# Reshaping a minibinder against a haloarchaeal acetyltransferase

A cysteine near the end of a helix, flanked by strands and loops, is the most distinctive residue of the site examined here. It belongs to a GNAT family acetyltransferase from Haloquadratum walsbyi, the target of a 76-residue minibinder. All structures and outcomes were computed, and none was checked by experiment.

Target sequence: MPVELATTSEQREDVFSVRRRVFVNEQDISETLEWDEHDNPAAPTAHFIAYSGSQPVGTARLRVLNESVPDDADNSVASDSGSDIDAKISTDTDTDTDTDTDADTDTCSGNTKQSNCNLETAVTETTTIGKVERVAVLADHRNQGWGARLMQTVETHARQCGLSILRLHGQTRVESFYNACGYSTVSDVFEEAGIPHVSMEKRL

Starting binder: SERARAAFLAYLDAAENLPDGEITPEQREIFRRIRAQPHLSPKKLAIKLLFALSRFLSPSALRELRAELREIIRQQ

The predicted pose of the binder on its target:
């Protein structure tokens, strides 16, 4: 079931086509709010695309947050980040102590047998947060597992790059979907674009 | 550490100056932008670099790059 990182211009256009159908056409978000600087070809943004056969049916976007760059993203379906409201940058002076080499094997499913080999790893304080945004599945493909597959692919990629936490703003009406993906609510309810949201996180 | 950061920045500088046939202009700009980011730790710079390059690399190449960056940082 192919969900993959979008690496070609054709795949990028498919990502944008899905977002337009869901957010612009279905949810009436203006074009000027849906598209932002994180969509530029040179932006350090990961886009993910799901295909049913040859048809693009779902997408998600992932960005790496840092302390000096505020996040600004619009999403009214499953995730959105118009602001970095949970900027709990309980961050850290990074003393990078890399305690394991299982990064090459860590993408396997199943239980990882990671051990706490060394107290120095507890001090690395390497809190690198990824922001998941623009999660969308075409209406006629919903409730078929595409959303979960998208999130799993995003998470696999995030782990491969060394991200520590994934964060999203989820509409409250789909909070249970993100709970089932292993996300926990970390904020009170707030409104974005007039729709109630919560900030949710998953530690990777 | 400042030494680890300096080593990582030197790596980025060398990568930015690779011959045109070895990296694309887009990859060269990624190296430049990451190198220009002030005050990020070496580990955060490495993660941002991996992430920005990920669409150009196979999963195995990405794993190899991650290991290389970890080694550069660890040796300091």
């Amino acid at each position: 079931m192919p969900v993959e990182l979008a690496t070609t211009s054709e795949q990028r256009e498919d990502v944008f086509s899905v977002r337009r159908r869901v957010f612009v056409n279905e949810q009436d978000i203006s074009e000027t709010l849906e598209w932002d600087e994180h969509d530029n070809p040179a932006a350090p943004t990961a886009h993910f695309i799901a295909y049913s056969g040859s048809q693009p049916v779902g997408t998600a976007r992932l960005r790496v947050l840092n302390e000096s760059v505020p996040d600004d993203a619009d999403n009214s379906v499953a995730s959105d980040s118009g602001s970095d409201i949970d900027a709990k940058i309980s961050t850290d002076t990074d003393t990078d102590t890399d305690t394991d080499t299982d990064a090459d094997t860590d993408t396997c499913s199943g239980n990882t047998k990671q051990s706490n080999c060394n107290l120095e790893t507890a001090v690395t304080e390497t809190t690198t947060i990824g922001k998941v945004e623009r999660v969308a599945v075409l209406a006629d493909h919903r409730n078929q597992g595409w959303g979960a597959r998208l999130m799993q692919t995003v998470e696999t990629h995030a782990r491969q790059c060394g991200l520590s936490i994934l964060r999203l703003h989820g509409q409250t009406r789909v909070e249970s979907f993100y709970n089932a993906c292993g996300y926990s609510t970390v904020s009170d309810v707030f409104e974005e674009a007039g729709i109630p949201h919560v900030s949710m996180e998953k530690r990777l | 550490s400042e030494r680890a950061r300096a080593a990582f920045l030197a790596y980025l500088d060398a990568a930015e100056n690779l011959p045109d046939g070895e990296i694309t202009p887009e990859q060269r700009e990624i190296f430049r932008r990451i190198r220009a980011q002030p005050h990020l730790s070496p580990k955060k710079l490495a993660i941002k670099l991996l992430f920005a390059l990920s669409r150009f690399l196979s999963p195995s190449a990405l794993r190899e790059l991650r290991a290389e960056l970890r080694e550069i940082i660890r040796q300091q």

In the starting model, the binder's third helix supplied most of the interface. Its Phe51 lay among target Pro44, Thr45, Ala46, Leu62, Arg63, Val64, His157 and Cys161, with binder Ile47 and Leu50 packed nearby. Binder Ser54 hydrogen-bonded to target His157, while binder Arg33, Arg55 and Arg66 bonded to the target's backbone. Each mutant was made from, and compared with, the best design so far, called the current lead.

## Arg33→Leu/Ile47→Gln/Arg63→His

The calculation strongly disfavored this mutant and could not place it reliably. Binder Arg33 had bonded to the backbone of target Ala42, which a leucine side chain cannot do. Glutamine put a polar amide where Ile47 had packed against target Thr128, Gly162 and Leu163. Either could have been costly, whereas binder Arg63 had made no lasting contact.

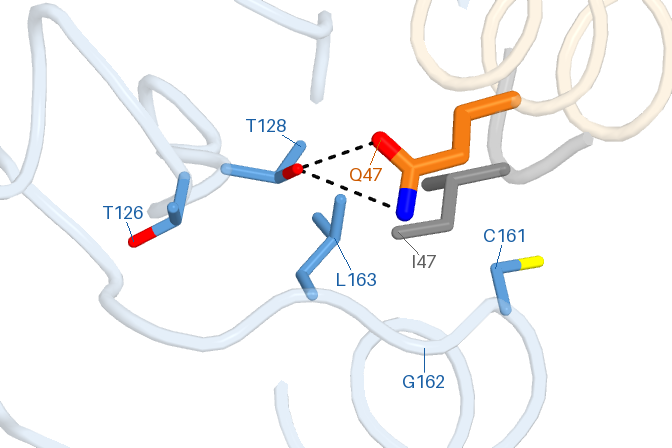
Ile47→Gln near target Thr128, Gly162 and Leu163, with the old side chain in gray, the new one in orange and target residues in blue. The close-ups each come from a single predicted structure, whose polar contacts are dashed; the text follows the consensus of the predictions, so the two can differ.

## Lys43→Arg/Arg63→Lys

The predicted effect was neutral, and the starting design remained the lead. Both changes preserved a positive charge, and neither position held a steady contact before or after. Elsewhere, binder Lys48 gained packing on target Val64 while binder Leu50 lost it on target Cys161, among other shifts that may have canceled out.

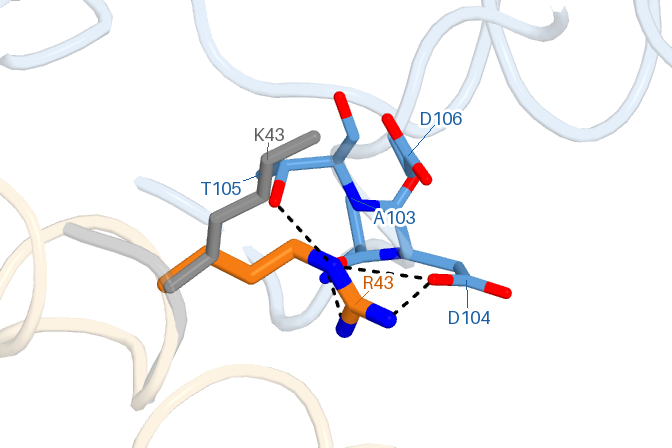
Lys43→Arg with target Ala103 to Asp106, the old binder superimposed on the new pose.

## Glu26→Ala/Pro42→Arg/Ser54→Asp

This combination was heavily disfavored, with no dependable pose. Binder Glu26 had only grazed target Pro41, and binder Pro42 had no regular partner, but Ser54 had bonded to target His157. Aspartate may have been a poor substitute because it brought a charge beside the nonpolar Leu5 and Ala46 of the target.

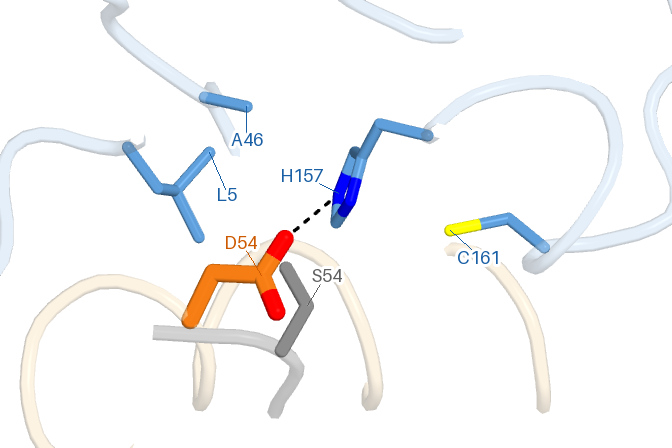
Ser54→Asp beside target Leu5, Ala46, His157 and Cys161.

## Glu26→Arg/Ser54→Arg/Ile73→Phe

The predicted effect was strongly negative, and the binding mode was uncertain. Of the replaced binder residues, only Ser54 had a firm contact, its bond to target His157. Arginine is far longer than serine and plausibly did not fit, although the accompanying changes prevented a clear attribution.

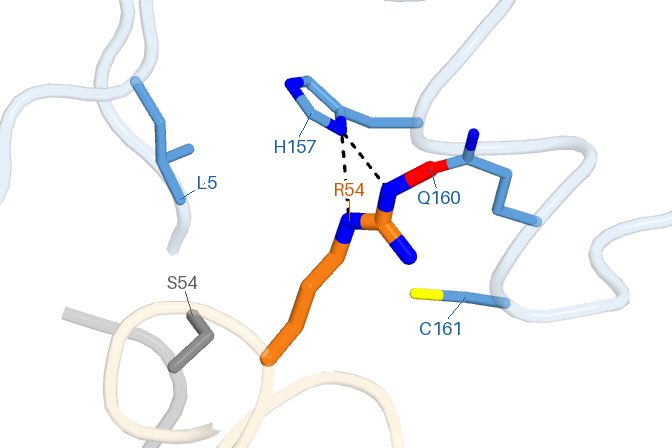
Ser54→Arg near target Leu5, His157, Gln160 and Cys161.

## Ser41→Leu/Arg66→Ile

Here the calculation disfavored the mutant by a wide margin and found no convincing complex. Binder Ser41 lay in a loop without steady target contact. Binder Arg66 had reached the backbone of target Arg159 and Gln160, and isoleucine has neither the length nor the hydrogen-bond donors to do the same.

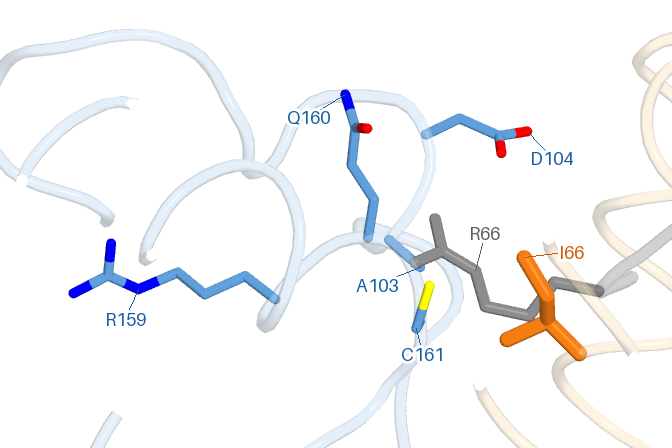
Arg66→Ile near target Arg159, Gln160 and Cys161, the mutant superimposed on the earlier pose.

## Phe51→Leu/Leu62→Gln/Arg63→His

These changes had a negative predicted effect and left the pose unresolved. Leucine kept binder position 51 hydrophobic, but its shorter, branched side chain may have filled the pocket between target Pro44, Val64 and Cys161 less well. Binder Leu62, which had brushed target His157, Gln160 and Cys161, became polar at the same time.

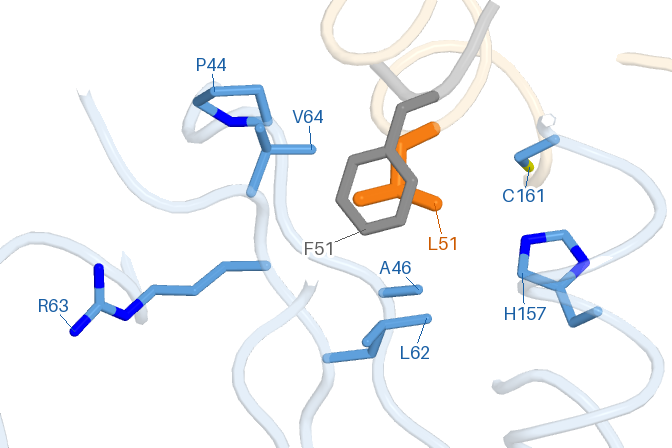
Phe51→Leu among target Pro44, Ala46, Leu62, Val64 and Cys161.

## Lys43→Val/Lys44→Asn/Ile47→Val

The calculation favored this mutant, which became the current lead with all three changes. Binder Lys44 had hardly touched target Glu67, whereas Asn44 packed against it and formed a hydrogen bond. Binder Val43 made light contact with target Thr126 and Thr128, and Val47 kept the isoleucine's packing on target Thr128, Gly162 and Leu163. Shorter side chains may have let this end of the helix sit more comfortably, but no single change could be credited.

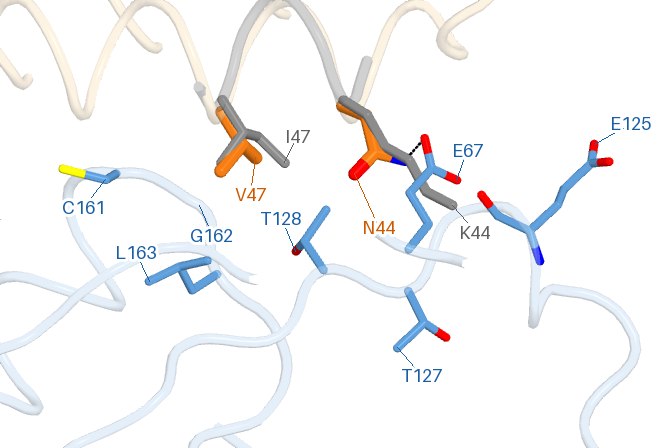
Ile47→Val and Lys44→Asn near target Glu67, Thr128, Gly162 and Leu163.

## Arg33→Val/Leu62→Asn

A large negative effect was predicted. Binder Val33, like the arginine in the current lead, only skimmed target Ala42, while Asn62 lost the leucine's light contacts around target Cys161. Binder Glu29 and Ile30 gained packing on target Ala42, but binder Val47 lost it on target Thr128 and Gly162. This suggested a shift that loosened the third helix.

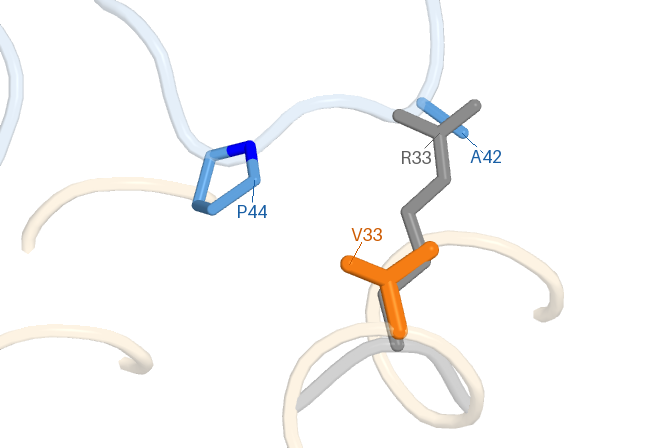
Arg33→Val near target Ala42 and Pro44, the old binder superimposed on the new pose.

## Lys48→Tyr/Arg66→Met

This pair was disfavored by the calculation. The ring of binder Tyr48 packed on target Pro44 and Val64, where lysine had made only marginal contact with Val64 and Asn66. However, binder Met66 could not keep the arginine's bond to the backbone of target Arg159, and binder Leu50 came away from target Cys161. Those losses may have outweighed the new packing.

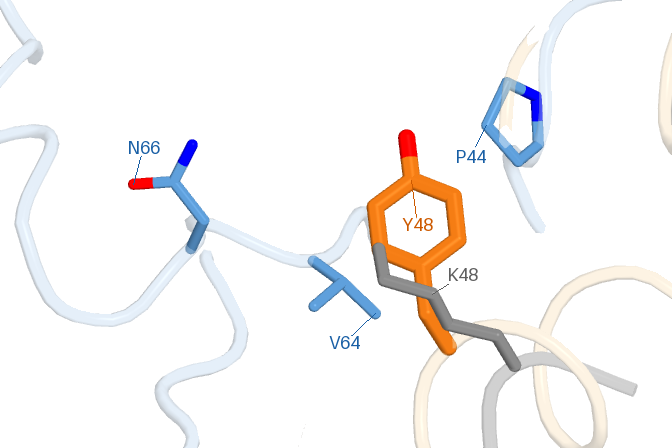
Lys48→Tyr beside target Pro44, Val64 and Asn66.

## Asn44→Pro/Leu62→Lys/Arg66→Glu

The predicted effect was sharply negative, with no trustworthy placement. Proline removed the amide through which binder Asn44 had bonded to target Glu67, and glutamate could not replace binder Arg66 as a donor to the backbone of target Arg159. Lysine also put a charge at the previously nonpolar binder position 62.

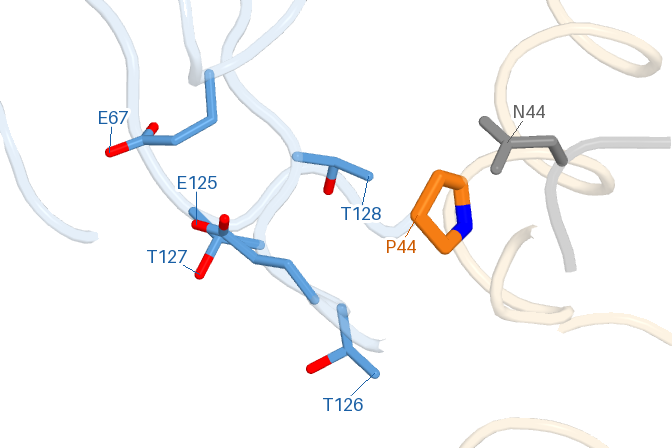
Asn44→Pro near target Glu67 and Glu125 to Thr128.

## Ala36→Glu/Arg55→Tyr

The calculation was indifferent to these changes, and neither was carried forward. Binder position 36 stayed free of steady contact. Binder Arg55 had touched the target only lightly in the current lead, whereas Tyr55 packed on target Leu5 and Thr7 and bonded to the backbone of Thr45. The second helix also gained packing on target Pro41 and Ala42, so the contacts did not explain the lack of improvement.

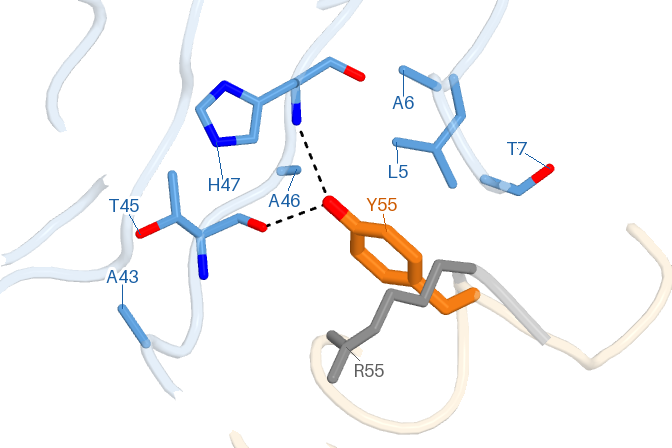
Arg55→Tyr near target Leu5, Thr7 and Thr45.

## Val47→Tyr/Phe51→Arg/Arg55→Lys

This mutant was strongly disfavored, and its position on the target was indeterminate. Arginine at binder position 51 introduced a charge into the largely nonpolar pocket that phenylalanine had filled. Tyrosine added bulk where binder Val47 had rested on target Gly162 and Leu163. Both seemed likelier causes than the conservative change at position 55.

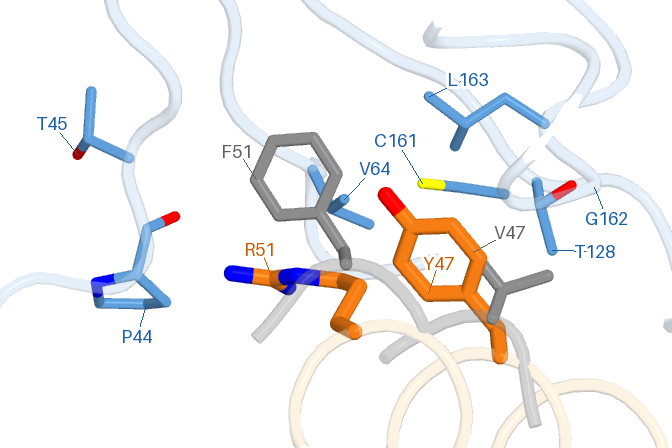
Phe51→Arg and Val47→Tyr near target Pro44, Val64, Cys161 and Leu163, the mutant superimposed on the earlier pose.

## Pro59→Ala/Arg63→Phe/Arg66→Asn

The calculation returned a large negative effect. Binder Pro59 and Arg63 had both grazed target Gln160, and their replacements made no lasting contact. Binder Asn66 bonded to the backbone of target Gln160 instead of Arg159. A backbone bond from this position was thus not enough to offset whatever the fourth helix had lost.

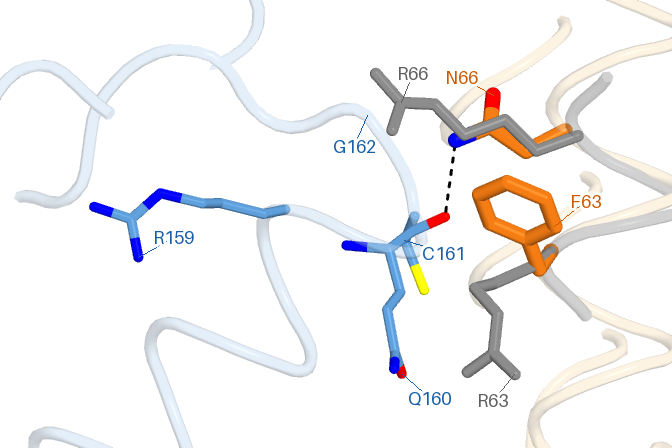
Arg66→Asn and Arg63→Phe near target Arg159 to Gly162.

## Asn44→Glu/Phe51→Met

The predicted effect was strongly positive, and both changes passed into a new lead. Binder Glu44 exchanged the asparagine's contact with target Glu67 for packing on Ser68 and a bond to its backbone. Binder Met51 still packed on target Pro44, Thr45, Leu62, Val64 and Cys161, though no longer on Ala46 or Arg63. Binder Ile30 and Arg33 settled onto target Ala42, and binder Lys48 onto target Pro44. Flexible methionine may have allowed closer seating, but its contribution was not separable from that of glutamate.

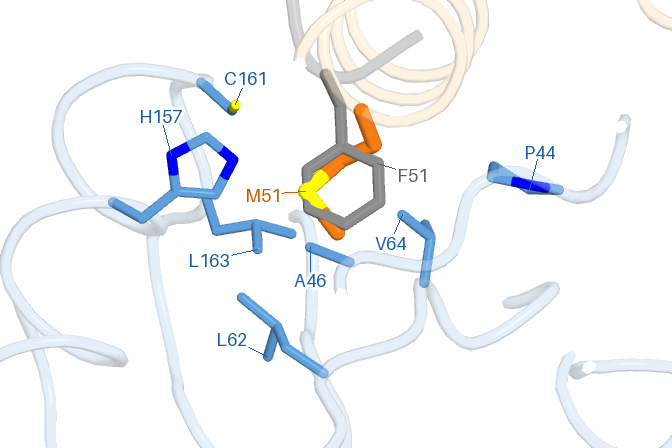
Phe51→Met among target Pro44, Leu62, Val64 and Cys161.

## Met51→Lys/Leu62→Lys

The calculation disfavored this pair severely and settled on no reliable pose. Lysine resembles methionine in length and flexibility, but at binder position 51 it would bury a charge against target Leu62 and Val64. That was a plausible cause, although the binder's own Leu62 was also replaced.

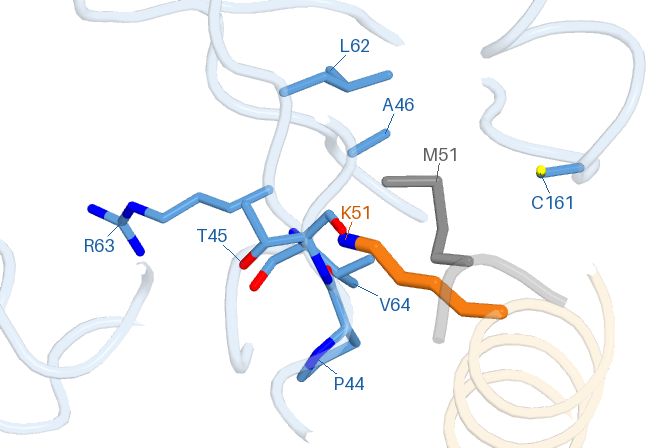
Met51→Lys among target Pro44, Leu62, Val64 and Cys161, the mutant superimposed on the earlier pose.

## Glu44→Lys/Met51→Phe

Restoring these two starting residues had a negative predicted effect. Binder Lys44 formed a salt bridge with target Glu67 in place of the bond to Ser68, and Phe51 touched more of the pocket than methionine had. Yet binder Ile30 and Arg33 lost their packing on target Ala42, despite a regained backbone bond from Arg33, and binder Lys48 left target Pro44. Seating across the whole site appeared to matter more than these local gains.

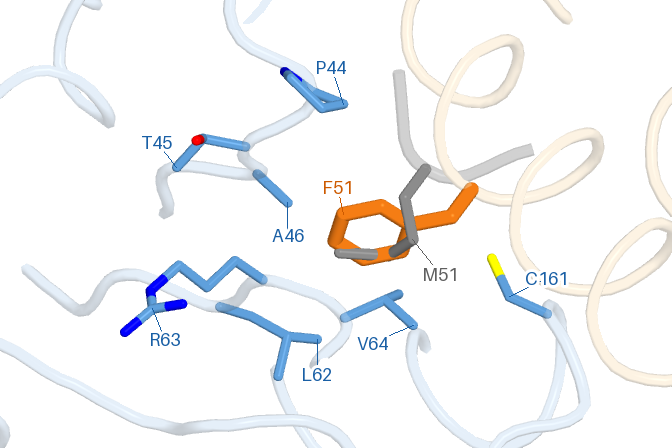
Met51→Phe among target Pro44, Ala46, Leu62, Val64 and Cys161.

## Ile30→Val/Val47→Ile

Although chemically modest, these changes were strongly disfavored. Binder Val30 still packed on target Ala42, and Ile47 kept the valine's partners, target Val64, Thr128, Gly162 and Leu163. Binder Glu44 gained contact with target Glu67, while binder Arg55 came close to the like-charged target Arg12. Repulsion may have contributed, but the contacts did not readily account for so large a decline.

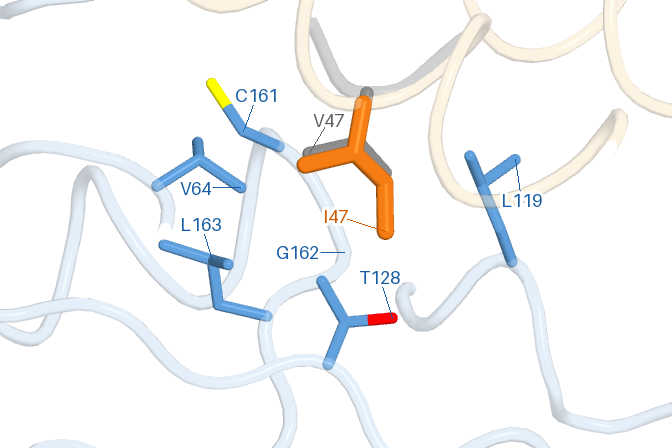
Val47→Ile near target Val64, Thr128, Gly162 and Leu163.

## What the target wants from a binder

The best design carried Lys43→Val/Lys44→Glu/Ile47→Val/Phe51→Met. The calculation strongly favored it over the start and modeled its interface with confidence.

Final binder: SERARAAFLAYLDAAENLPDGEITPEQREIFRRIRAQPHLSPVELAVKLLMALSRFLSPSALRELRAELREIIRQQ

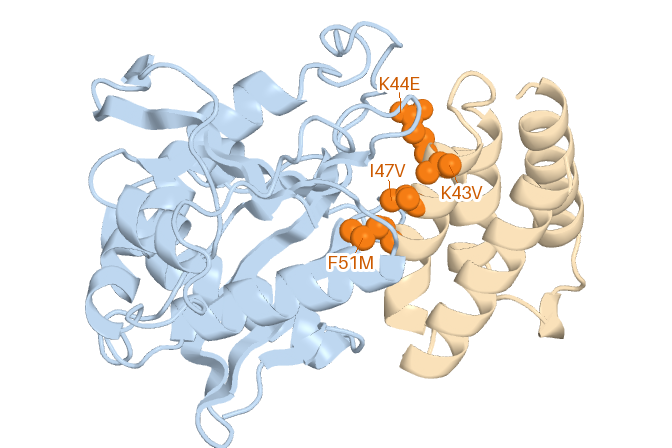
The final complex, with the target in pale blue, the binder in pale orange and side chains that differ from the start as orange spheres.

Because changes were always tested together, preferences at individual positions remained inferences. The predictions favored a nonpolar core on the binder's third helix: flexible Met51 in the pocket formed by target Pro44, Leu62, Val64 and Cys161, compact Val47 against target Gly162 and Leu163, and Leu50 on target Cys161. Around it, binder Val43 packed on target Thr126, Ala52 on target Pro44, and Ile30 and Arg33 on target Ala42.

At the rim, the predictions favored polar side chains able to reach specific partners. Binder Glu44 bonded to the backbone of target Ser68, Lys48 to target Asn66, the small Ser54 to target His157, and the long Arg66 to the backbone of target Arg159. Binder Arg55 bonded to the backbone of target Pro41, although tyrosine was tolerated there.

The features to avoid, judging from the disfavored mutants, were a charge at binder position 51 or 54, a larger or polar side chain at 47, a polar replacement for binder Leu62, and the loss of Arg66. Added contacts alone did not guarantee a better predicted interface.